The site on this target, putative 2'-deoxynucleoside 5'-phosphate N-hydrolase 1, mixes acidic side chains and glutamine amides with exposed nonpolar groups, including a tryptophan ring. A binder must cover the nonpolar parts while supplying partners for the polar groups it takes out of water.

Target sequence: MDMDMDMDIDIYFAGSIRGGRDDAALYRELIALLESHGTVLTEHVGTDGVEANEAAANLTDTDIYQQDLAWLRQADVVVAEVTTPSLGVGYELGRAVALEKPVCCLYRPDSPHELSAMIRGNDSIRVLEYDSPDTIRPELEAFLEREG

Starting nanobody (VHH): QVQLVESGGGLVQTGGSLRLSCAASGRGANFALMGWFRQAPGKEREFVSSINLVLGKTFYANSVKGRFTISRDNAKNTVYLQMNSLKAEDTAVYYCAAVKTARGLTVEEEKYDYWGQGTQVTVSS

This is the structural model for those sequences.
Amino acid sequence: MDMDMDMDIDIYFAGSIRGGRDDAALYRELIALLESHGTVLTEHVGTDGVEANEAAANLTDTDIYQQDLAWLRQADVVVAEVTTPSLGVGYELGRAVALEKPVCCLYRPDSPHELSAMIRGNDSIRVLEYDSPDTIRPELEAFLEREG
Amino acid sequence: QVQLVESGGGLVQTGGSLRLSCAASGRGANFALMGWFRQAPGKEREFVSSINLVLGKTFYANSVKGRFTISRDNAKNTVYLQMNSLKAEDTAVYYCAAVKTARGLTVEEEKYDYWGQGTQVTVSS
């Protein structure tokens, strides 16, 4: 009997929308990696001009908050790129931990930004250091298999 | 599997009303956006209405504004299309469709990943 591997886990991906074009390209690569293992609810994070797209869709700040919070509650796992500091990502991570979601943070140590002790010191958060999507793939996939 | 099942179609006279239902079932049926499309004979399928299932916000094609109302019952995992003041040009097969990940009130047709079988609506003059 073929056990249906309809295990389409839901992944909440968080990343700074202020990081510009270079971050968007990186996020797109990370999202593509994650999509081979599940549905990325927040796939729009990897697109250029996220804030302009939200304005074009007539989304208020309340709409954005409510939609993202609903996705965070729906997610089986949370993966965040935390190299570029972001209040929004920090808020999402705090909520994810409070919801007892498995949380993995991806950090590039060659960045001028030091990772906050609020993230690195939280035993509920798995921090993975990397330099490119290819080098993080094995550890990220192991996290997804263990937690997803 | 995720399934979308439409019901409520039928034959009605011009000026009449029908209510279509779309019941979503199966693991993974947590959609961000659900909507209705229709296809008249010999025509391309066209958007009718959509609803964001988290925000409750709705969007309508101009041709149906004021006559059609989309709504939801989250407890039944069901979306409805109330069609009033029906016209001959509303005759079509109506399809329910859904998107798991969408931000906003509508998306292009090719973004909808899940589709029902369709239900026939015929408006006789």
């Amino acid at each position: 009997m073929d056990m249906d591997m309809d295990m389409d886990i839901d992944i909440y991906f968080a990343g700074s929308i202020r990081g510009g074009r270079d971050d968007a390209a990186l996020y797109r690569e990370l999202i593509a990696l994650l999509e081979s293992h599940g549905t990325v609810l927040t796939e729009h994070v990897g697109t250029d001009g996220v804030e302009a797209n939200e304005a074009a869709a007539n989304l208020t700040d309340t709409d954005i908050y409510q939609q993202d919070l609903a996705w965070l509650r729906q997610a089986d796992v949370v993966v965040a790129e935390v190299t570029t500091p972001s209040l929004g990502v920090g808020y999402e991570l705090g909520r994810a931990v409070a919801l007892e979601k498995p949380v993995c943070c991806l950090y590039r140590p060659d960045s001028p930004h030091e990772l906050s002790a609020m993230i690195r010191g939280n035993d509920s958060i798995r921090v993975l250091e990397y330099d490119s999507p290819d080098t993080i793939r094995p550890e990220l996939e192991a996290f997804l298999e263990r937690e997803g | 599997q995720v399934q979308l099942v439409e019901s409520g179609g039928g034959l009605v006279q011009t000026g009449g009303s029908l209510r279509l239902s779309c019941a979503a079932s199966g693991r993974g049926a947590n959609f961000a956006l659900m909507g209705w499309f229709r296809q008249a004979p010999g025509k391309e399928r066209e958007f009718v209405s959509s609803i964001n299932l988290v925000l409750g916000k709705t969007f309508y094609a101009n041709s149906v504004k004021g006559r059609f109302t989309i709504s939801r019952d989250n407890a039944k995992n069901t979306v409805y299309l109330q069609m009033n003041s029906l016209k001959a040009e509303d005759t079509a097969v109506y399809y329910c469709a859904a998107v798991k990940t969408a931000r906003g009130l509508t998306v292009e047709e090719e973004k909808y990943d899940y589709w029902g079988q369709g239900t026939q609506v015929t408006v006789s003059s």

All structures here are computed, and each outcome reflects a prediction about the interface, not a measured affinity. Numbering is sequential along each chain, without an antibody scheme, and residues belong to the binder unless marked as the target's.

Of the three binding loops, CDR2 and CDR3 make the main starting contacts. CDR2 lies against the target helix bearing Asp63, Gln67 and Ala70, while CDR3 reaches target Asp10, Glu43, His44 and Asp68. Each candidate is made from, and compared with, the best design so far.

## Candidate 1

Problem: What follows from A32K in CDR1 with V54P in CDR2?

Solution: The predicted effect is strongly negative, and both are dropped. Beforehand, Ala32 grazes target Trp71 and Val54 rests against target Gln67 and Ala70. Afterward, the binder cannot be placed reliably. Lysine may crowd the ring, or proline may distort the loop.

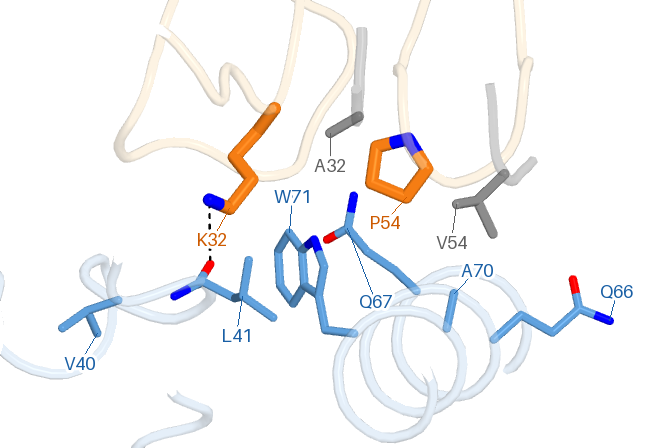
A32K and V54P near target Gln67, Ala70 and Trp71, with old side chains gray, new ones orange and target residues blue. In every panel, a dashed line is a polar contact in that particular model; the description keeps to bonds found in a majority of the models.

## Candidate 2

Problem: How does R103L in CDR3 fare?

Solution: The predicted effect is neutral, so Arg103 stays. Arginine hydrogen-bonds to target His44 and forms salt bridges with target Glu54 and Asp68. Leucine loses these, but still lies against target His44 and Leu59 and adds target Gln67 and Trp71. Nonpolar contact seems to compensate.

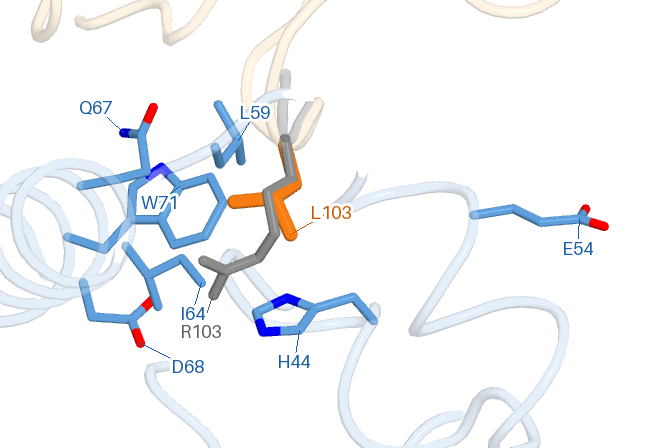
R103L among target His44, Glu54, Leu59, Asp68 and Trp71.

## Candidate 3

Problem: What if N52V in CDR2 accompanies R103L?

Solution: The pair has a strongly negative predicted effect and is discarded. No trustworthy model of the complex emerges. Since R103L alone is neutral, suspicion falls on N52V or the combination: valine cannot reproduce the hydrogen bond from Asn52 to target Gln67.

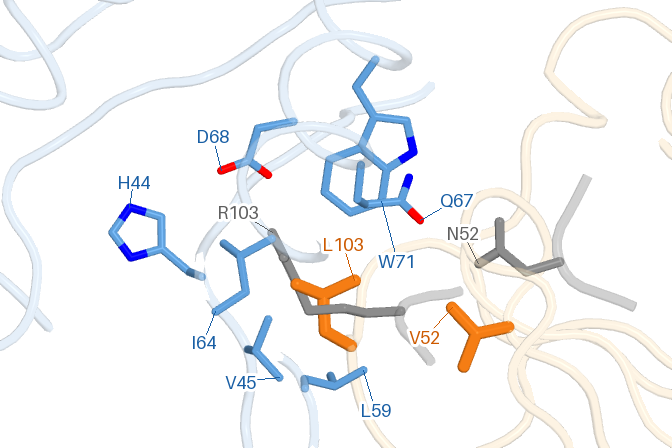
N52V and R103L with target His44, Gln67 and Asp68.

## Candidate 4

Problem: What does V107F in CDR3 do?

Solution: Its predicted effect is positive, making this the best design so far. Neither side chain contacts the target steadily, but the backbones of Asn30 and Lys100 gain hydrogen bonds to target Gln74 and Trp71, respectively. Phenylalanine may act indirectly by settling the loops.

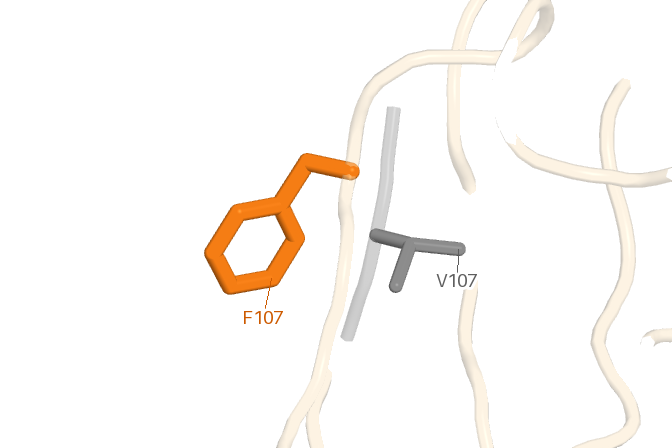
V107F, with no target residue near enough to draw.

## Candidate 5

Problem: What comes of T101N in CDR3?

Solution: The prediction is essentially unchanged, and Thr101 remains. Both residues touch target Leu41 and hydrogen-bond to target Glu43. Asparagine adds a hydrogen bond to the backbone of target Val40 but loses packing against target Glu43, apparently an even trade.

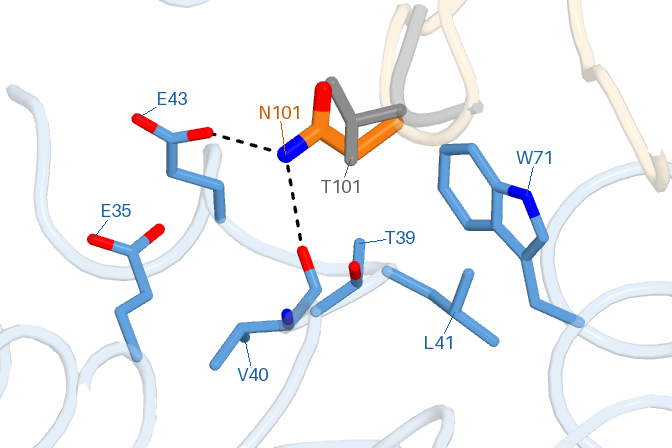
T101N beside target Val40, Leu41 and Glu43.

## Candidate 6

Problem: How does the design respond to V54A in CDR2?

Solution: The predicted effect is strongly negative, so valine stays. Alanine only brushes target Gln67 and Ala70, where valine sits snugly. Lys100 also loses its hydrogen bond to target Trp71, and Thr101 its packing against target Glu43. Valine's two methyl groups may help seat the whole binder.

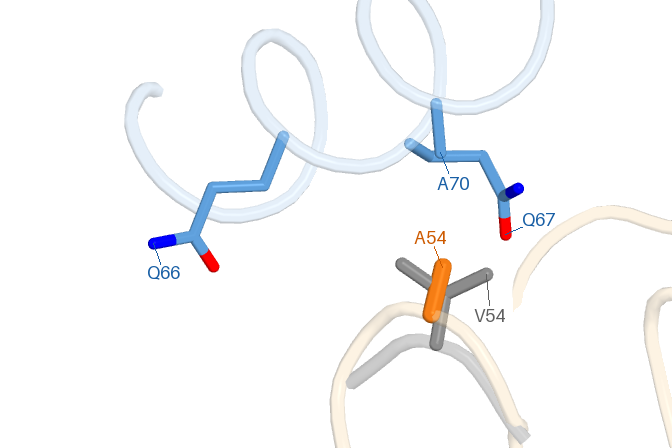
V54A facing target Gln66, Gln67 and Ala70.

## Candidate 7

Problem: What happens with V54N in CDR2 and T101L in CDR3?

Solution: Their predicted effect is strongly negative, and neither is kept. The binder's placement becomes uncertain. Asparagine brings a polar amide to valine's spot by target Ala70, and leucine lacks threonine's hydroxyl for bonding to target Glu43. Either could be responsible.

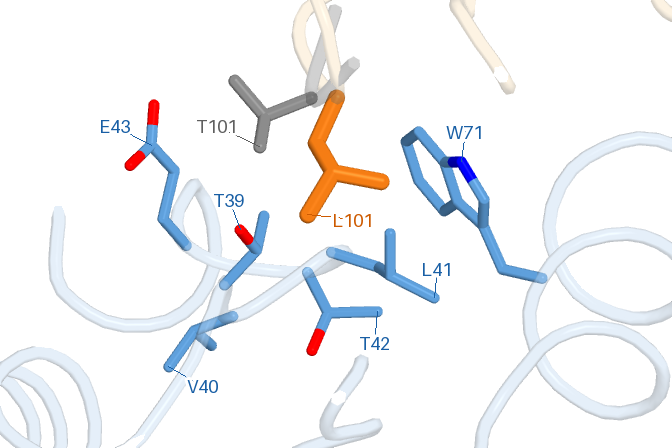
T101L, laid onto the earlier design's pose, near target Leu41, Glu43 and Trp71.

## Candidate 8

Problem: What do G28K and N30L do in CDR1?

Solution: Together they have a positive predicted effect, and both join V107F. Where Gly28 has no lasting contact, Lys28 lies against target Asp8 and forms a salt bridge with target Asp76. Leu30 retains asparagine's packing and backbone hydrogen bond with target Gln74. The new charge pair is a plausible cause, though neither substitution is tested alone.

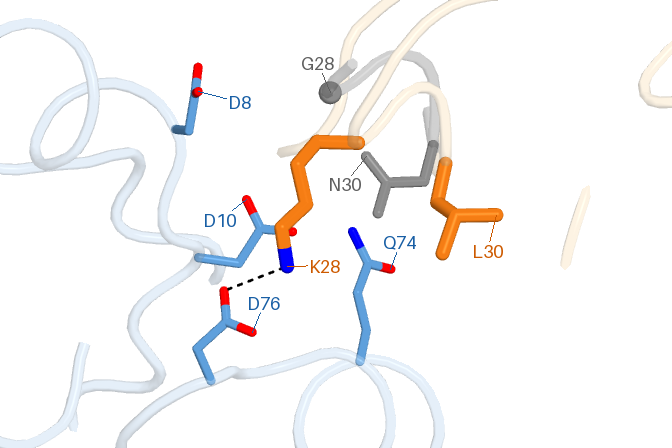
G28K and N30L near target Asp8, Gln74 and Asp76.

## Candidate 9

Problem: How do F59L in CDR2 and K100L in CDR3 fare?

Solution: The predicted effect is strongly negative, and the pair is dropped. Leu59 loses phenylalanine's contact with target Ala55. Leu100 still touches target Thr39 but cannot replace lysine's salt bridge to target Asp10. CDR1 also loses packing against target Gln74 and Trp71. The missing charge may matter, but its share cannot be separated.

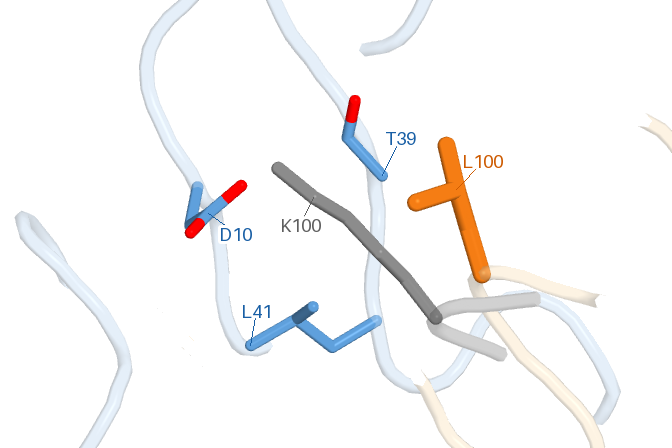
K100L beside target Asp10, Thr39 and Leu41.

## Candidate 10

Problem: What results from K57Y in CDR2 with G104R in CDR3?

Solution: A negative predicted effect rules out the pair. Tyr57 exchanges lysine's salt bridge to target Asp63 for a hydrogen bond and packing. Gly104 skims target Leu59, whereas Arg104 skims target Glu54. Arg103 gains contact with target Gln67, but these changes may not repay the lost charge pair.

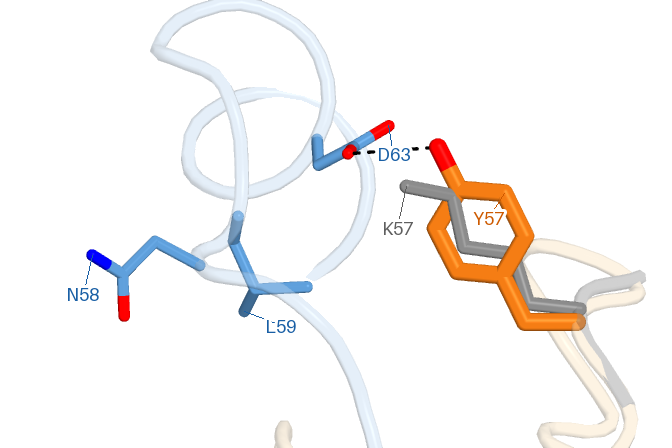
K57Y near target Asn58, Leu59 and Asp63.

## Candidate 11

Problem: What if CDR3 takes T101V and L105A?

Solution: The predicted effect is strongly negative, so neither is retained. Val101 still fits against target Leu41 and Glu43 but loses the hydrogen bond to the latter. Ala105 gives up leucine's contact with target Ala55. Backbone hydrogen bonds to target Gln74 and Trp71 vanish too, suggesting a wider disturbance.

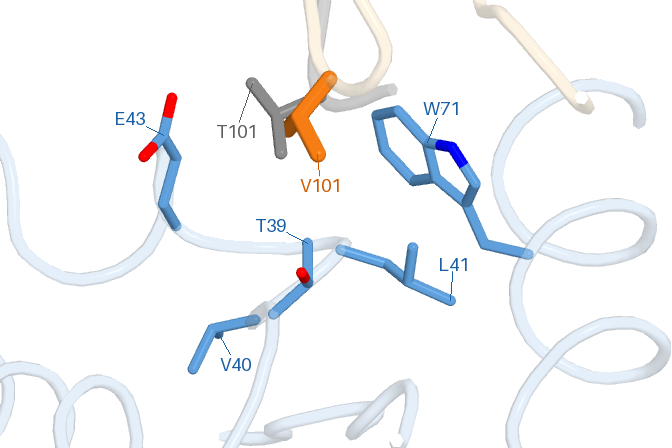
T101V beside target Leu41, Glu43 and Trp71.

## Candidate 12

Problem: What does V54A do with Lys28 and Leu30 in place?

Solution: Again the predicted effect is strongly negative, and Val54 stays. Alanine scarcely reaches target Gln67 and Ala70. Leu55 gains contact with target Gln66, but the backbone hydrogen bonds to target Gln74 and Trp71 disappear. The altered CDR1 evidently cannot make up for the smaller side chain.

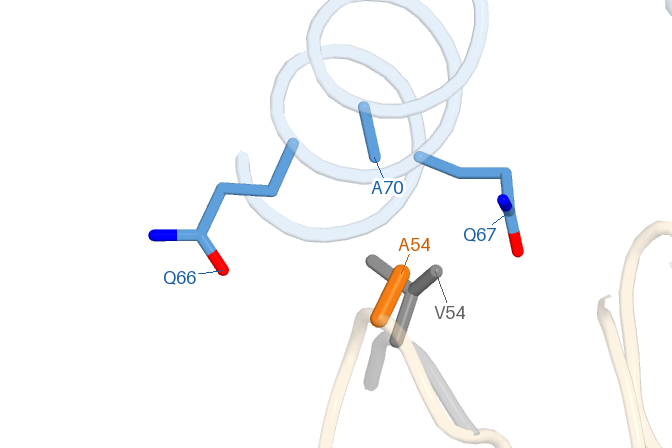
V54A with target Gln66, Gln67 and Ala70.

## Candidate 13

Problem: How does L105Y in CDR3 compare?

Solution: Its predicted effect is negligible, and Leu105 remains. Leucine rests on target Ala55, while tyrosine only grazes target Ala57. That leucine contact therefore seems dispensable, which casts more suspicion on T101V in candidate 11.

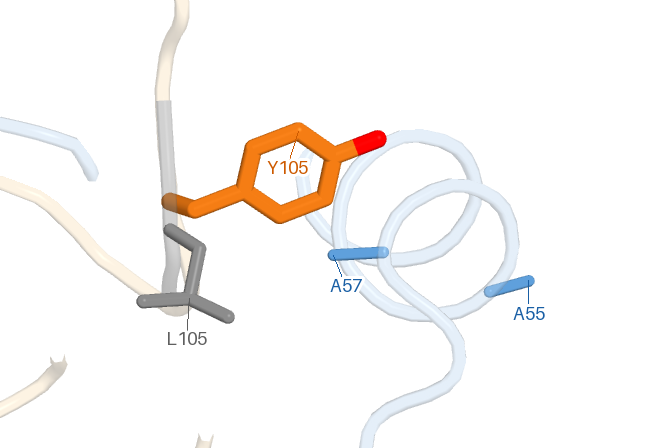
L105Y near target Ala55 and Ala57.

## Candidate 14

Problem: What comes of A102G and T106S in CDR3?

Solution: The predicted effect is negative, and both are set aside. Ala102 lightly touches target Gln67 and Trp71, whereas the Gly102 backbone hydrogen-bonds to target Leu41, Glu43 and Trp71. Ser106 loses a faint contact with target Asn53. The binder shifts: Arg27 takes over target Asp10, and Lys100 loses both that salt bridge and its bond to target Trp71. The rearrangement may cost more than the new bonds provide.

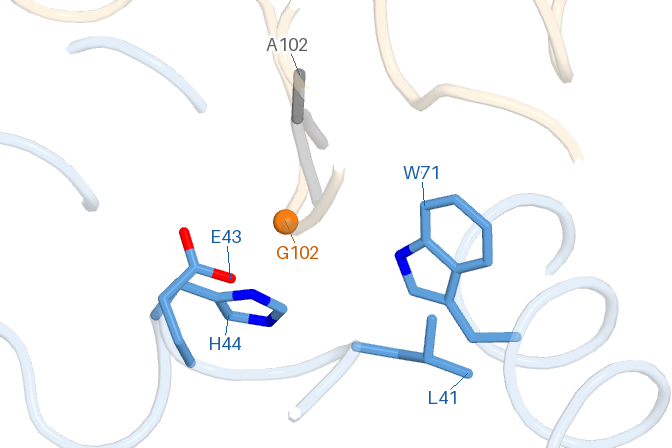
A102G among target Leu41, Glu43, His44 and Trp71.

## Candidate 15

Problem: What does V54I in CDR2 do?

Solution: It has a strongly negative predicted effect and is dropped. Isoleucine meets target Gln67 and Ala70 as valine does, yet the backbone hydrogen bonds to target Gln74 and Trp71 are lost, along with Ala32's packing against that tryptophan. An extra carbon may unseat the binder much as a smaller side chain does.

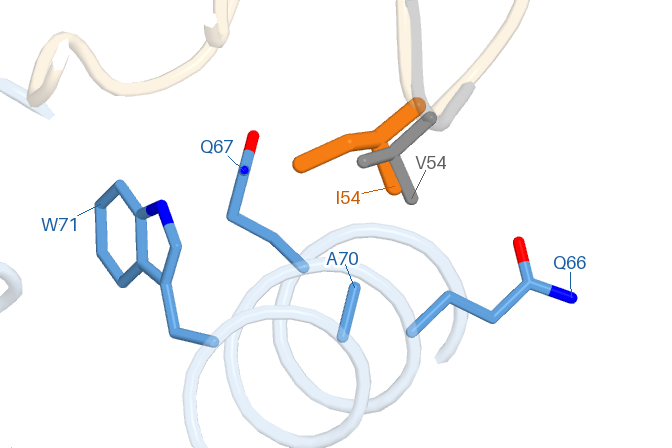
V54I facing target Gln67, Ala70 and Trp71.

## Candidate 16

Problem: How do T101N and L105E fare together in CDR3?

Solution: The predicted effect is positive, and both enter the best design so far. Asn101 keeps the hydrogen bond to target Glu43 and adds one to the backbone of target Val40. Glu105 leaves target Ala55 and brushes target Asn58, whose backbone gains a hydrogen bond from Lys57. Some packing against target Trp71 is lost. T101N alone is neutral in an earlier design, so L105E or the combination may be responsible; the contacts do not settle it.

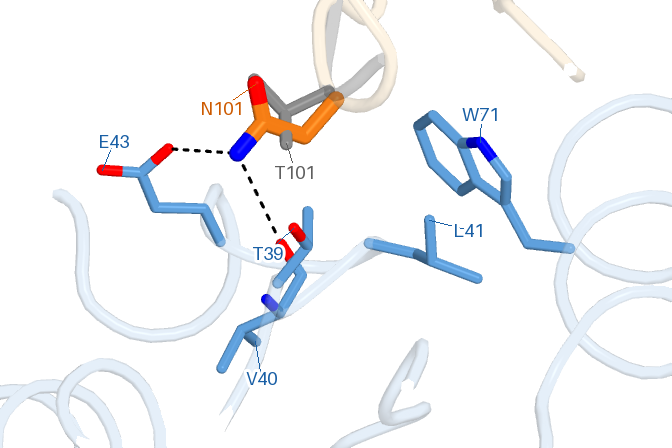
T101N with target Val40, Leu41 and Glu43.

## Candidate 17

Problem: What happens with V54S and L55Y in CDR2?

Solution: Their predicted effect is negative, so neither is kept. Ser54 touches target Gln67 but no longer target Ala70. Tyr55 extends leucine's contact with target Asp63 to target Leu59 and Gln67. Despite gains elsewhere, Asn52 loses its hydrogen bond to target Gln67 and Lys57 its salt bridge to target Asp63. Broader contact seems not to replace these specific pairings.

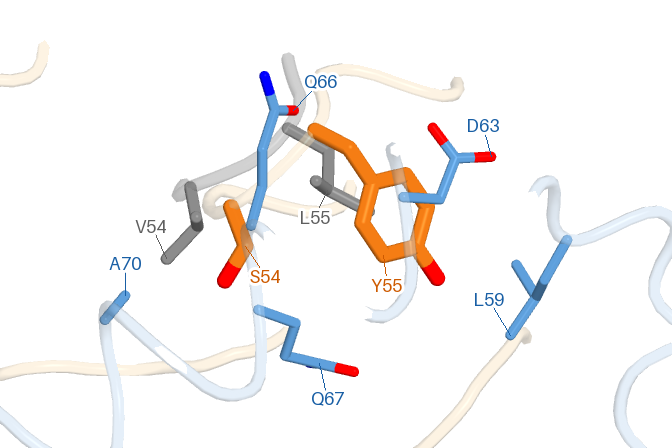
V54S and L55Y near target Leu59, Asp63, Gln67 and Ala70.

## Candidate 18

Problem: What follows from L33V in CDR1 with R103L in CDR3?

Solution: The predicted effect is neutral, and the pair is not adopted. Neither residue at position 33 engages the target steadily. Leu103 gives up arginine's hydrogen bond to target His44 and salt bridge to target Asp68, but nestles against target His44, Leu59 and Trp71. As in candidate 2, packing appears to balance the polar losses.

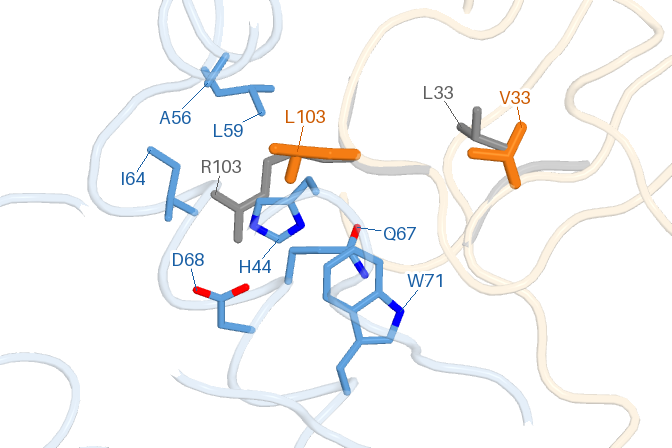
L33V and R103L with target His44, Leu59, Asp68 and Trp71.

## What the predictions favor

The best design overall is candidate 16, carrying G28K, N30L, T101N, L105E and V107F. Its interface is modelled with confidence, and the predicted effect relative to the start is strongly positive.

Final sequence: QVQLVESGGGLVQTGGSLRLSCAASGRKALFALMGWFRQAPGKEREFVSSINLVLGKTFYANSVKGRFTISRDNAKNTVYLQMNSLKAEDTAVYYCAAVKNARGETFEEEKYDYWGQGTQVTVSS

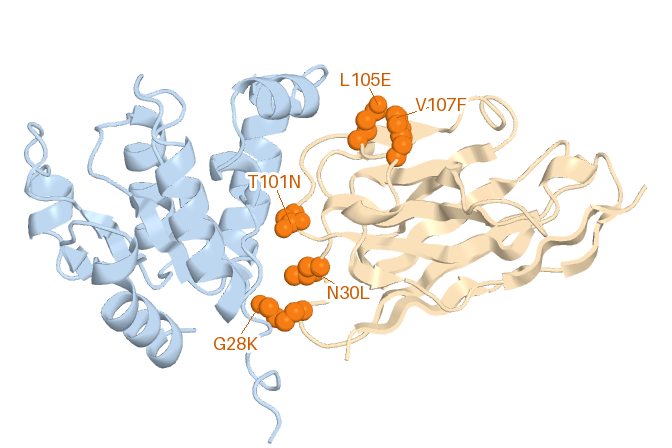
The final complex, with the target pale blue, the binder pale orange and side chains that differ from the start as orange spheres.

The predictions favor positive side chains facing the target's aspartates: Arg27, Lys28, Lys57 and Lys100 pair with target Asp8, Asp76, Asp63 and Asp10, respectively. They also favor compact hydrogen-bonding residues, with asparagine at binder position 52 for target Gln67 and asparagine or threonine at 101 for target Glu43. Position 103 is more permissive, accepting arginine or leucine against target His44 and Leu59. Phenylalanine is preferred to valine at 107, despite making no steady contact.

The clearest preference is for valine at binder position 54, against target Gln67 and Ala70, where both alanine and isoleucine have strongly negative predicted effects. The predictions argue against resizing that residue and, less directly, against removing the charges at 57 and 100 or the polar groups at 52 and 101. They also disfavor substitutions that cost Leu30 and Lys100 their backbone hydrogen bonds to target Gln74 and Trp71, even when new contacts form elsewhere.